Nanobody design against the MRH domain of N-acetylglucosamine-1-phosphotransferase subunit gamma

The surface this nanobody covers is a loop rich in aromatic residues, together with neighbouring strands and acidic side chains, on the MRH domain of human N-acetylglucosamine-1-phosphotransferase subunit gamma. All structures and binding changes here are computed, not measured in the lab.

Target sequence: GKCFSLVESTYKYEFCPFHNVTQHEQTFRWNAYSGILGIWHEWEIANNTFTGMWMRDGDACRSRSRQSKVELACGKSNRLAHVSEPSTCVYALTFETPLVCHP

Starting nanobody: EVQLVESGGRLVRTGGSLRLSCAASGFTVNDYRMGWFRQAPGKEREVVAAIAKKLGITTHASFVKGRFTISRDNAKNTVYLQMNSLKPEDTAVYYCAARRDEKYSDYPEITYWGQGTQVTVSS

Backbone model:
């Protein structure tokens, strides 16, 4: 399947729907970070509508696994629009797609 | 016990090819960042190539780009360095290194080193 990328500061984030979310440090060092932020787990459903994608069981982080929540937002094209880390090793992504738009 | 054993270093002619192996024990190479370093006489040890845990994304130093390729065989728990178009300036002791590729780790970072294998490139 197709993957979508976003470069933010020193990191490139890559979202591959129904597969994974990954993070890659964009500096040349032999130990630059590269890891899995979550693997496709389940849909988020609210009011019988698919609103997001839960990505769990990523790389180990302290006493838990990295995980990501991908929020689906209406947009003109498929695009990874935003990535943040609201708490340590828990990531929030916004994926824009025409598939969730209404007339 | 973590151990890294390099092999395959030898004398080769300019323009030749050579494949180095790094056999690992005491850990799974797929779970570690693995790298190749080299040290020529009178010089500091320098990174040649690295391969990320699990995903296997590789990086190569600019002075070897297009000539050297790092790879990994998880079934044999071994990492390789394929060296092509060898030059006399590639003459060095080559070392395998392993390190957990951790962000936000609660554990100290430790780099494990092999004992090295000599590569000599003649004119």
């Amino acid at each position: 399947g197709k993957c979508f990328s976003l470069v933010e500061s020193t990191y490139k984030y890559e979202f591959c729907p129904f597969h994974n979310v990954t993070q890659h440090e964009q500096t040349f060092r032999w130990n630059a970070y590269s890891g899995i932020l979550g693997i496709w787990h389940e849909w988020e459903i609210a009011n019988n509508t698919f609103t997001g994608m839960w990505m769990r069981d990523g790389d180990a982080c302290r006493s838990r696994s990295r995980q990501s929540k991908v929020e689906l937002a209406c947009g003109k094209s498929n695009r990874l629009a935003h990535v943040s880390e609201p708490s340590t090793c828990v990531y929030a992504l916004t994926f824009e797609t025409p598939l969730v738009c209404h007339p | 016990e973590v151990q890294l054993v390099e092999s395959g270093g030898r004398l080769v002619r300019t323009g030749g090819s050579l494949r180095l192996s790094c056999a690992a024990s005491g850990f799974t190479v797929n779970d570690y960042r693995m790298g190749w370093f080299r040290q020529a006489p009178g010089k500091e040890r320098e990174v040649v190539a690295a391969i990320a845990k699990k995903l296997g994304i590789t990086t190569h130093a600019s002075f070897v780009k297009g000539r050297f390729t790092i790879s990994r065989d998880n079934a044999k728990n071994t990492v390789y360095l394929q060296m092509n178009s060898l030059k006399p300036e590639d003459t060095a002791v080559y070392y395998c290194a392993a390190r957990r590729d951790e962000k936000y780790s609660d554990y100290p970072e430790i780099t494990y080193w092999g004992q090295g294998t000599q590569v000599t490139v003649s004119s």

Numbering runs sequentially along each chain and follows no antibody scheme. In the starting design, which is the first lead, target W30 is surrounded by binder residues including R33, F37, V47 and R99. In CDR2, K53 and K54 form salt bridges with target D59, while in CDR3, K103 and Y104 reach target Y11 and E85. Each variant makes replacements in the current lead.

1. Predicted effect on affinity of I to N at position 57: none to speak of. In CDR2, I57 rests against target H24, whereas the polar N57 only grazes target H24 and S34. The salt bridge from binder K54 to target D59 also goes, so neither contact seems essential. The lead stays.

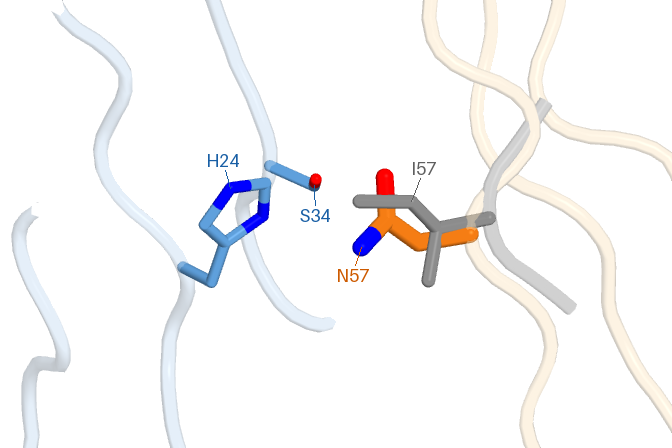
I to N at position 57 near target H24 and S34, with the old side chain gray, the new one orange and target residues blue. These views use one predicted model apiece and draw its polar contacts as dashes; only those that persist from model to model count as bonds in the text.

2. Following D to Q at position 106, the modelled complex shows essentially unchanged binding. D106 in CDR3 only brushes target R62, which suggests its charge contributes little. The variant cannot be placed reliably, so the contacts of Q106 are unknown, and it is not adopted.

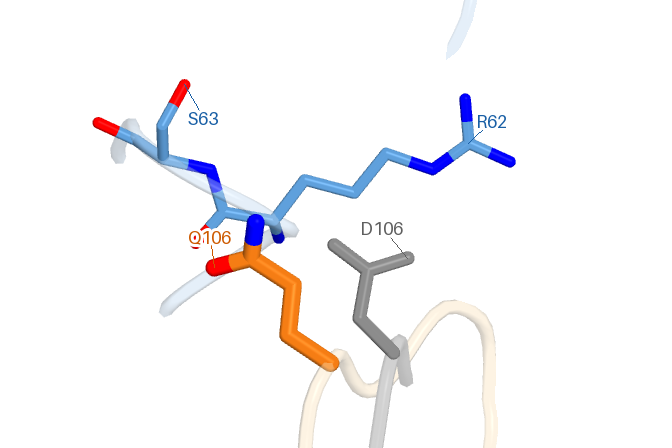
D to Q at position 106, with target R62 and S63.

3. Note on G to D at position 56, D to N at position 101 and I to P at position 110: predicted binding goes up. In CDR3, N101 keeps the hydrogen bond to the target S34 backbone and adds one to the target N31 backbone, plausibly because an amide can donate where a carboxylate cannot. P110 lies against target W30, where I110 makes no lasting contact, and position 56 stays clear of the target. Binder K103 also gains a salt bridge with target E85. No single replacement can be credited, and all three enter the current lead.

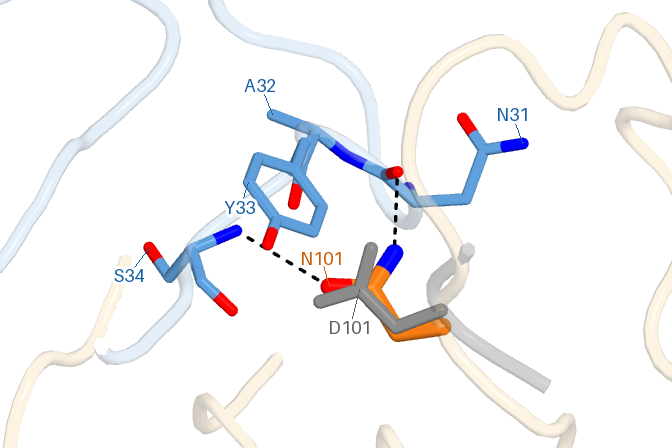
D to N at position 101, with target N31, A32, Y33 and S34.

4. One would expect the variant with R to Y at position 33, S to D at position 105 and P to E at position 108 to bind about as tightly as the current lead. The new CDR1 tyrosine covers target W30, N31 and Y33, and bonds to the backbone of target S34 instead of W30. In CDR3, D105 and E108 engage target R29, but binder K53 and N101 lose their bonds to target S34. Gains and losses may cancel, and nothing is carried forward.

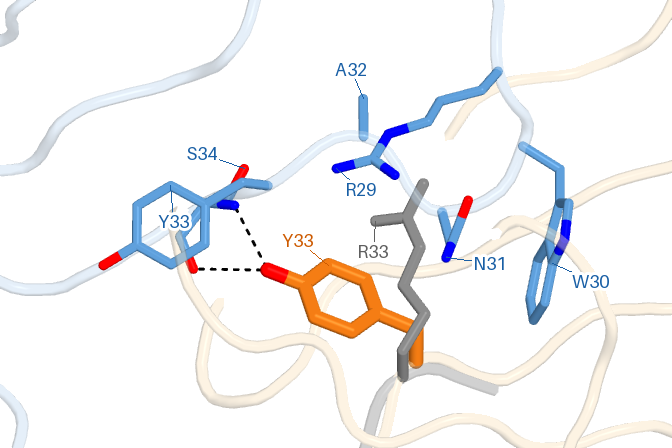
R to Y at position 33, with target residues R29 through S34.

5. The variant with T to F at position 59 is predicted to lose affinity. T59 in CDR2 has no lasting contact in this lead, and the larger ring merely skims target F28 and W30. Binder K103 loses its links to target E85 and Y91, so the extra bulk may shift the nanobody. T59 stays.

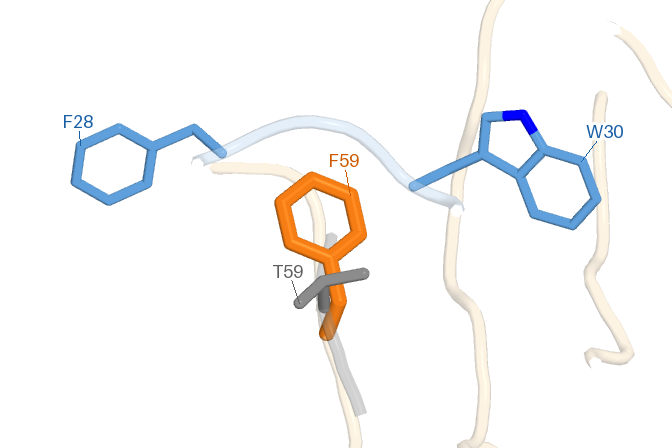
T to F at position 59, with target F28 and W30.

6. With K to R at position 54, R to I at position 99 and P to I at position 110, the binder appears in the model to bind less tightly. In the lead, K54 touches target I36 and pairs with target D59, while R99 and P110 flank target W30. The variant has no dependable structure to show which change matters, and it is set aside.

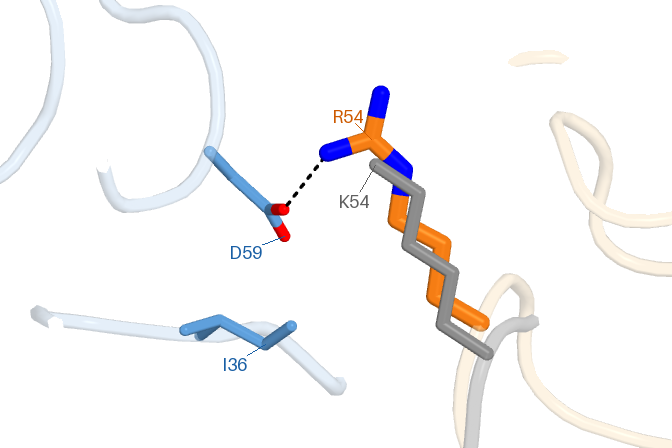
K to R at position 54, with target I36 and D59.

7. Predicted effect on affinity of Y to L at position 107: detrimental. The backbone of Y107 in CDR3 hydrogen bonds to target N31, which L107 hardly reaches, and binder A50 loses touch with target W30. Since the lost bond comes from the backbone, the ring may act by shaping the loop. Y107 is retained.

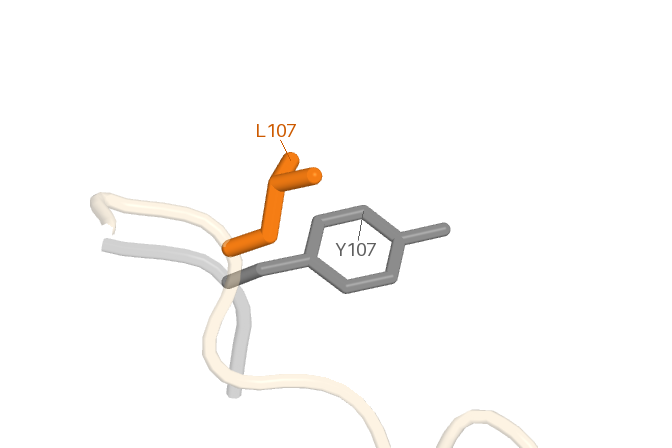
Y to L at position 107.

8. Following P to E at position 108, the modelled complex shows improved binding. Both CDR3 residues make only glancing contact with target W30, but binder N101 gains a hydrogen bond to target N31. The benefit may therefore be indirect, with glutamate letting the loop settle differently. Part of a neutral combination in variant 4, this replacement now joins the current lead alone.

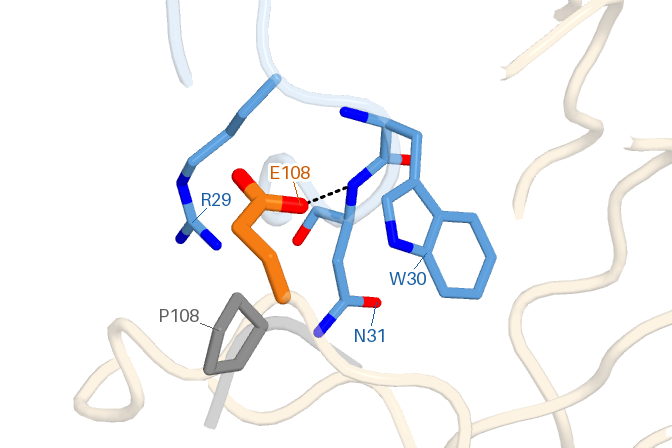
P to E at position 108, with target R29, W30 and N31.

9. Note on S to G at position 105: predicted binding goes down. S105 only grazes target R29, and G105 makes no lasting contact. Elsewhere, binder K103 loses target E85 and Y91 and approaches the like-charged target R66, while binder R33 loses its bond to the target W30 backbone. Glycine may leave CDR3 too flexible, and S105 stays.

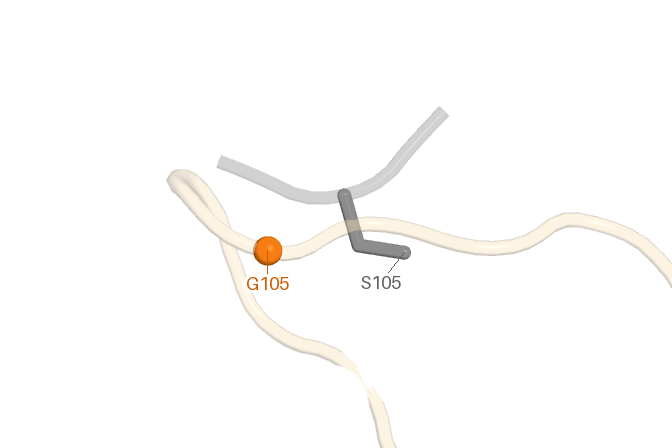
S to G at position 105, with the old binder laid onto the new pose.

10. One would expect the variant with R to K at position 33, K to P at position 103 and P to I at position 110 to bind far more weakly than the current lead. R33 and P110 both hold target W30, and K103 bonds to target Q23, E85 and Y91. Proline cannot supply lysine's charge or reach, but with no reliable pose the loss cannot be apportioned. The lead is unchanged.

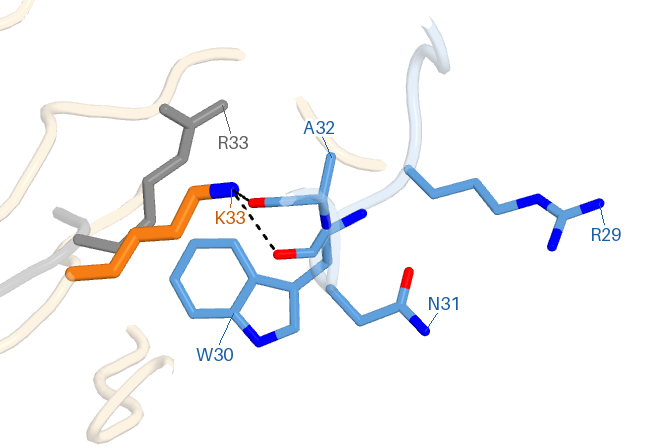
R to K at position 33, with target R29, W30, N31 and A32.

11. The variant with L to N at position 55, R to Y at position 100 and E to S at position 108 is predicted to lose much of its affinity. L55 in CDR2 sits against target T22 and I36, while the two CDR3 residues scarcely meet the target. Losing that hydrophobic contact is one possible cause, though the new contacts are uncertain. The variant is dropped.

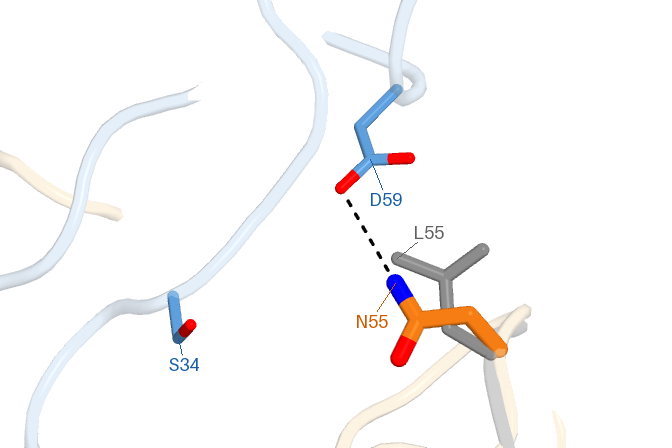
L to N at position 55 near target S34 and D59, with the old binder laid onto the new pose.

12. With K to N at position 53, the binder appears in the model to bind far less tightly. K53 in CDR2 forms a salt bridge with target D59 and a hydrogen bond to the target S34 backbone. No trustworthy pose emerges, but asparagine is uncharged and probably too short to do the same job. K53 is kept.

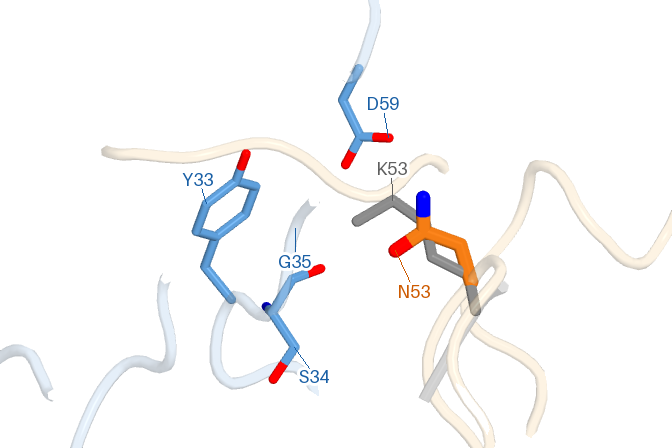
K to N at position 53, with target Y33, S34, G35 and D59.

13. Predicted effect on affinity of E to Y at position 108: strongly detrimental. The backbones of binder D106, Y107 and Y108 gain hydrogen bonds to the target loop. However, binder N101 loses a bond to target N31, and binder K103 leaves target E85 and Y91 and nears target R66. CDR3 seems to trade valuable side-chain contacts for less useful ones, and E108 stays.

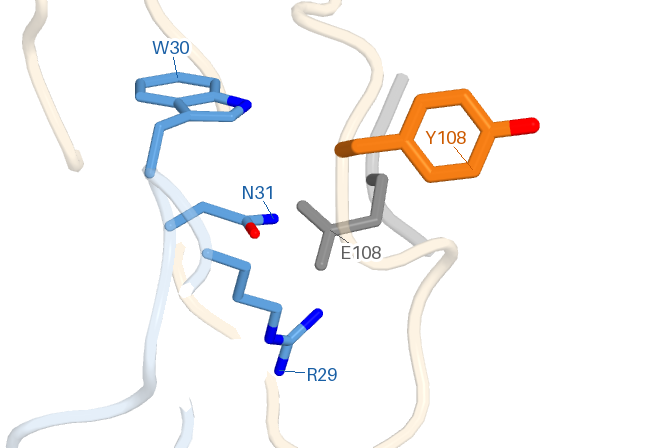
E to Y at position 108, with target R29, W30 and N31.

14. Following R to N at position 100, E to Y at position 102 and Y to N at position 107, the modelled complex shows severely impaired binding. The original CDR3 residues touch target R29, N31 and Y33 only lightly, and the variant's placement is uncertain, so contacts do not explain the result. The lead stands.

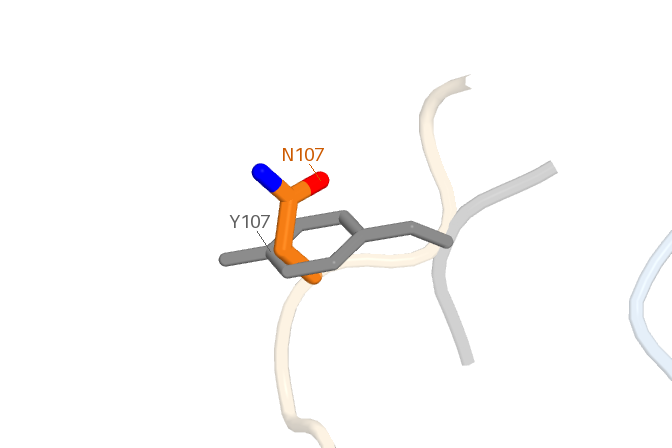
Y to N at position 107.

15. Note on E to W at position 108: predicted binding goes down. W108 leans on target R29, and its backbone bonds to target W30, but binder N101 and K103 lose the same contacts as in variant 13. Both aromatics seem to disturb CDR3, although size alone cannot explain why tyrosine costs more. E108 is again retained.

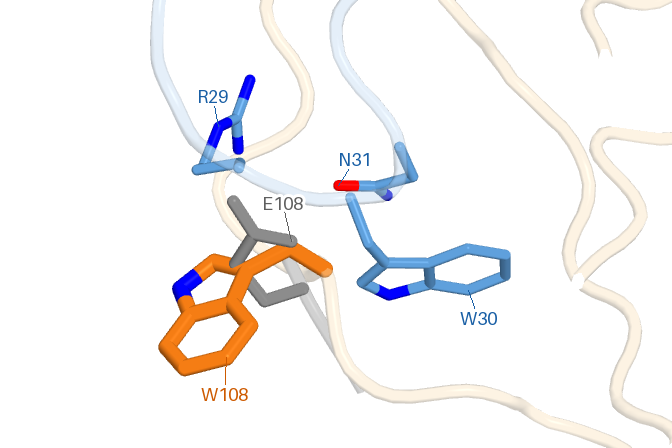
E to W at position 108, with target R29, W30 and N31.

16. One would expect the variant with R to I at position 99 to bind more tightly than the current lead. Both CDR3 residues lie against target W30 and N31, but a compact, uncharged side chain may suit the indole better. Binder R33 gives up packing against target W30 and gains target R29 and A32, binder V47 meets target F28, and binder K54 lets go of target I36 and D59. This becomes the current lead. It also suggests that the loss in variant 6 comes from the other replacements or from the combination.

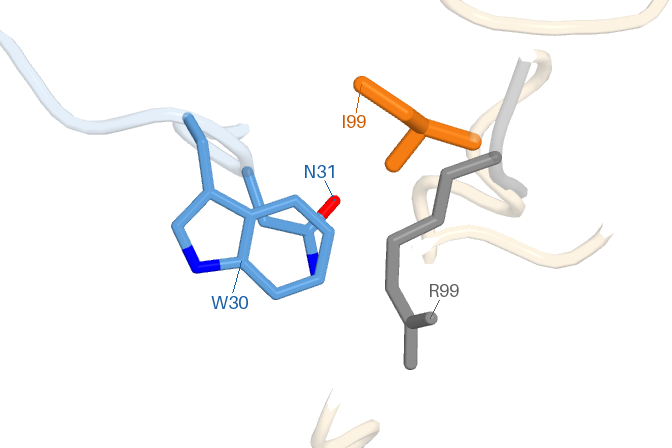
R to I at position 99, with target W30 and N31.

17. The variant with P to F at position 110 is predicted to lose affinity sharply. P110 presses against target W30, and the variant cannot be positioned with confidence. Phenylalanine may crowd the tryptophan, or CDR3 may need proline's rigidity, which would also fit the poorer combinations containing I110. P110 stays.

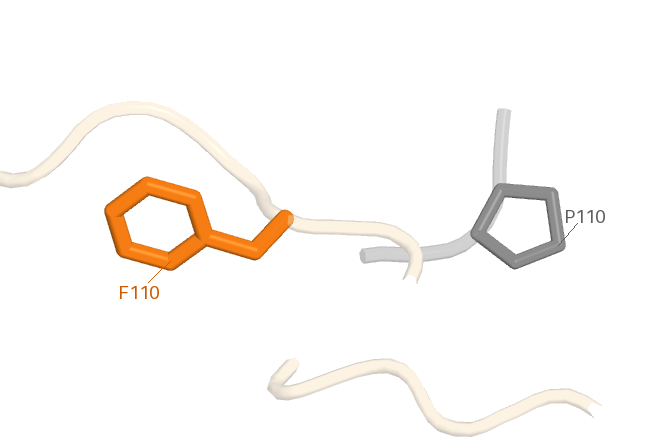
P to F at position 110, with the old binder laid onto the new pose.

18. With R to W at position 33, A to S at position 52 and T to V at position 59, the binder appears in the model to bind far less tightly. R33 bonds to the backbone of target R29, W30 and A32, a network tryptophan is unlikely to reproduce. In CDR2, A52 brushes target S34 and T59 rests on target F28. The new contacts are unresolved and no replacement is isolated, so the cause remains open. None is kept.

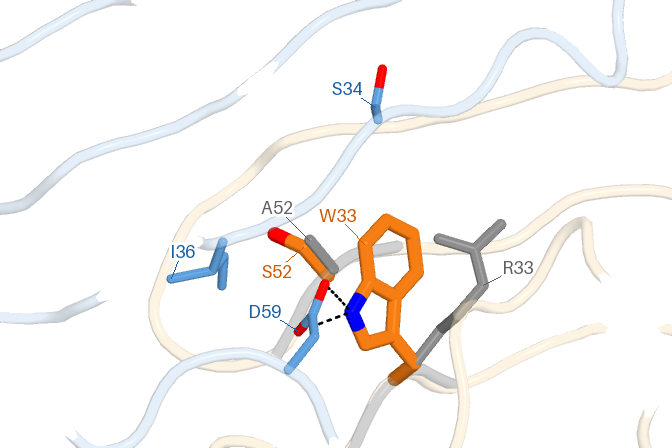
R to W at position 33 and A to S at position 52 near target S34, I36 and D59, with the old binder laid onto the new pose.

19. Predicted effect on affinity of I to P at position 99, N to V at position 101 and E to L at position 108: strongly detrimental. In the lead, I99 adjoins target W30, N101 bonds to target N31, A32 and S34, and E108 is peripheral. Valine has no polar side chain and proline may distort CDR3, but there is no dependable pose to check either idea. The lead is unchanged.

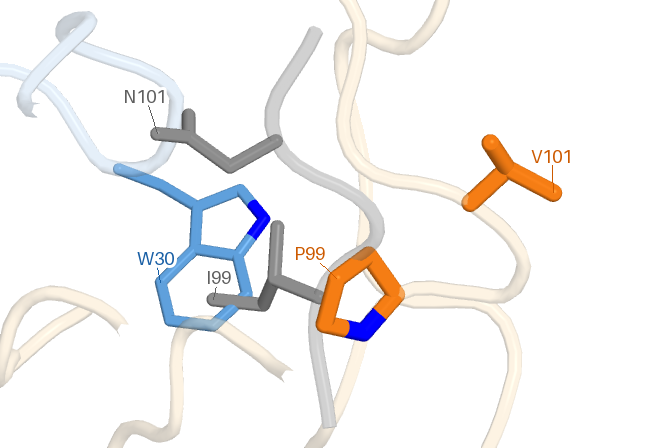
N to V at position 101 and I to P at position 99 near target W30, with the old binder laid onto the new pose.

The best design overall is variant 16, which carries G to D at position 56, R to I at position 99, D to N at position 101, P to E at position 108 and I to P at position 110. Its predicted binding is far better than that of the start, with moderate confidence in the modelled interface.

Final nanobody: EVQLVESGGRLVRTGGSLRLSCAASGFTVNDYRMGWFRQAPGKEREVVAAIAKKLDITTHASFVKGRFTISRDNAKNTVYLQMNSLKPEDTAVYYCAAIRNEKYSDYEEPTYWGQGTQVTVSS

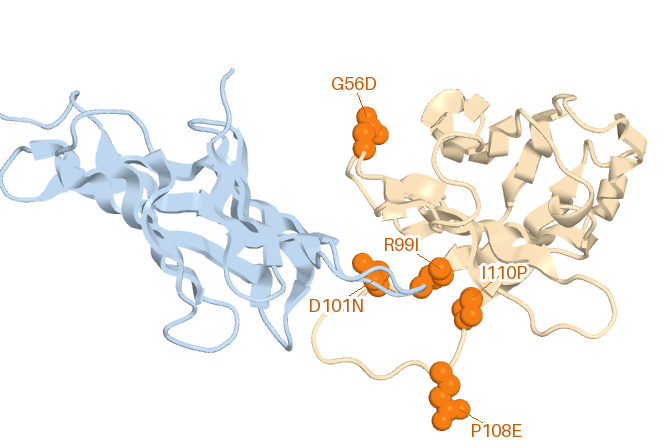
The final complex, with the target pale blue, the binder pale orange and side chains that differ from the start as orange spheres.

The predictions favor a binder that encloses target W30 and F28 with nonpolar side chains, here F37, V47, I99 and P110. The backbone of that target loop calls for hydrogen-bond donors, supplied by binder R33 and N101. The target's acidic residues favor long, positive partners, with binder K53 at target D59 and binder K103 at target E85, while the salt bridge from binder K54 appears dispensable. Binder L55 covers target T22 and I36, and binder Y104 adds a hydrogen bond to target E85.

CDR3 positions with little direct contact also matter, and among the residues tried the predictions favor keeping S105, Y107 and E108. They argue against asparagine at binder position 53, glycine at 105, leucine at 107 and aromatic rings at 59, 108 or 110. Extra contacts are not expected to help when they cost binder K103 its pairing with target E85.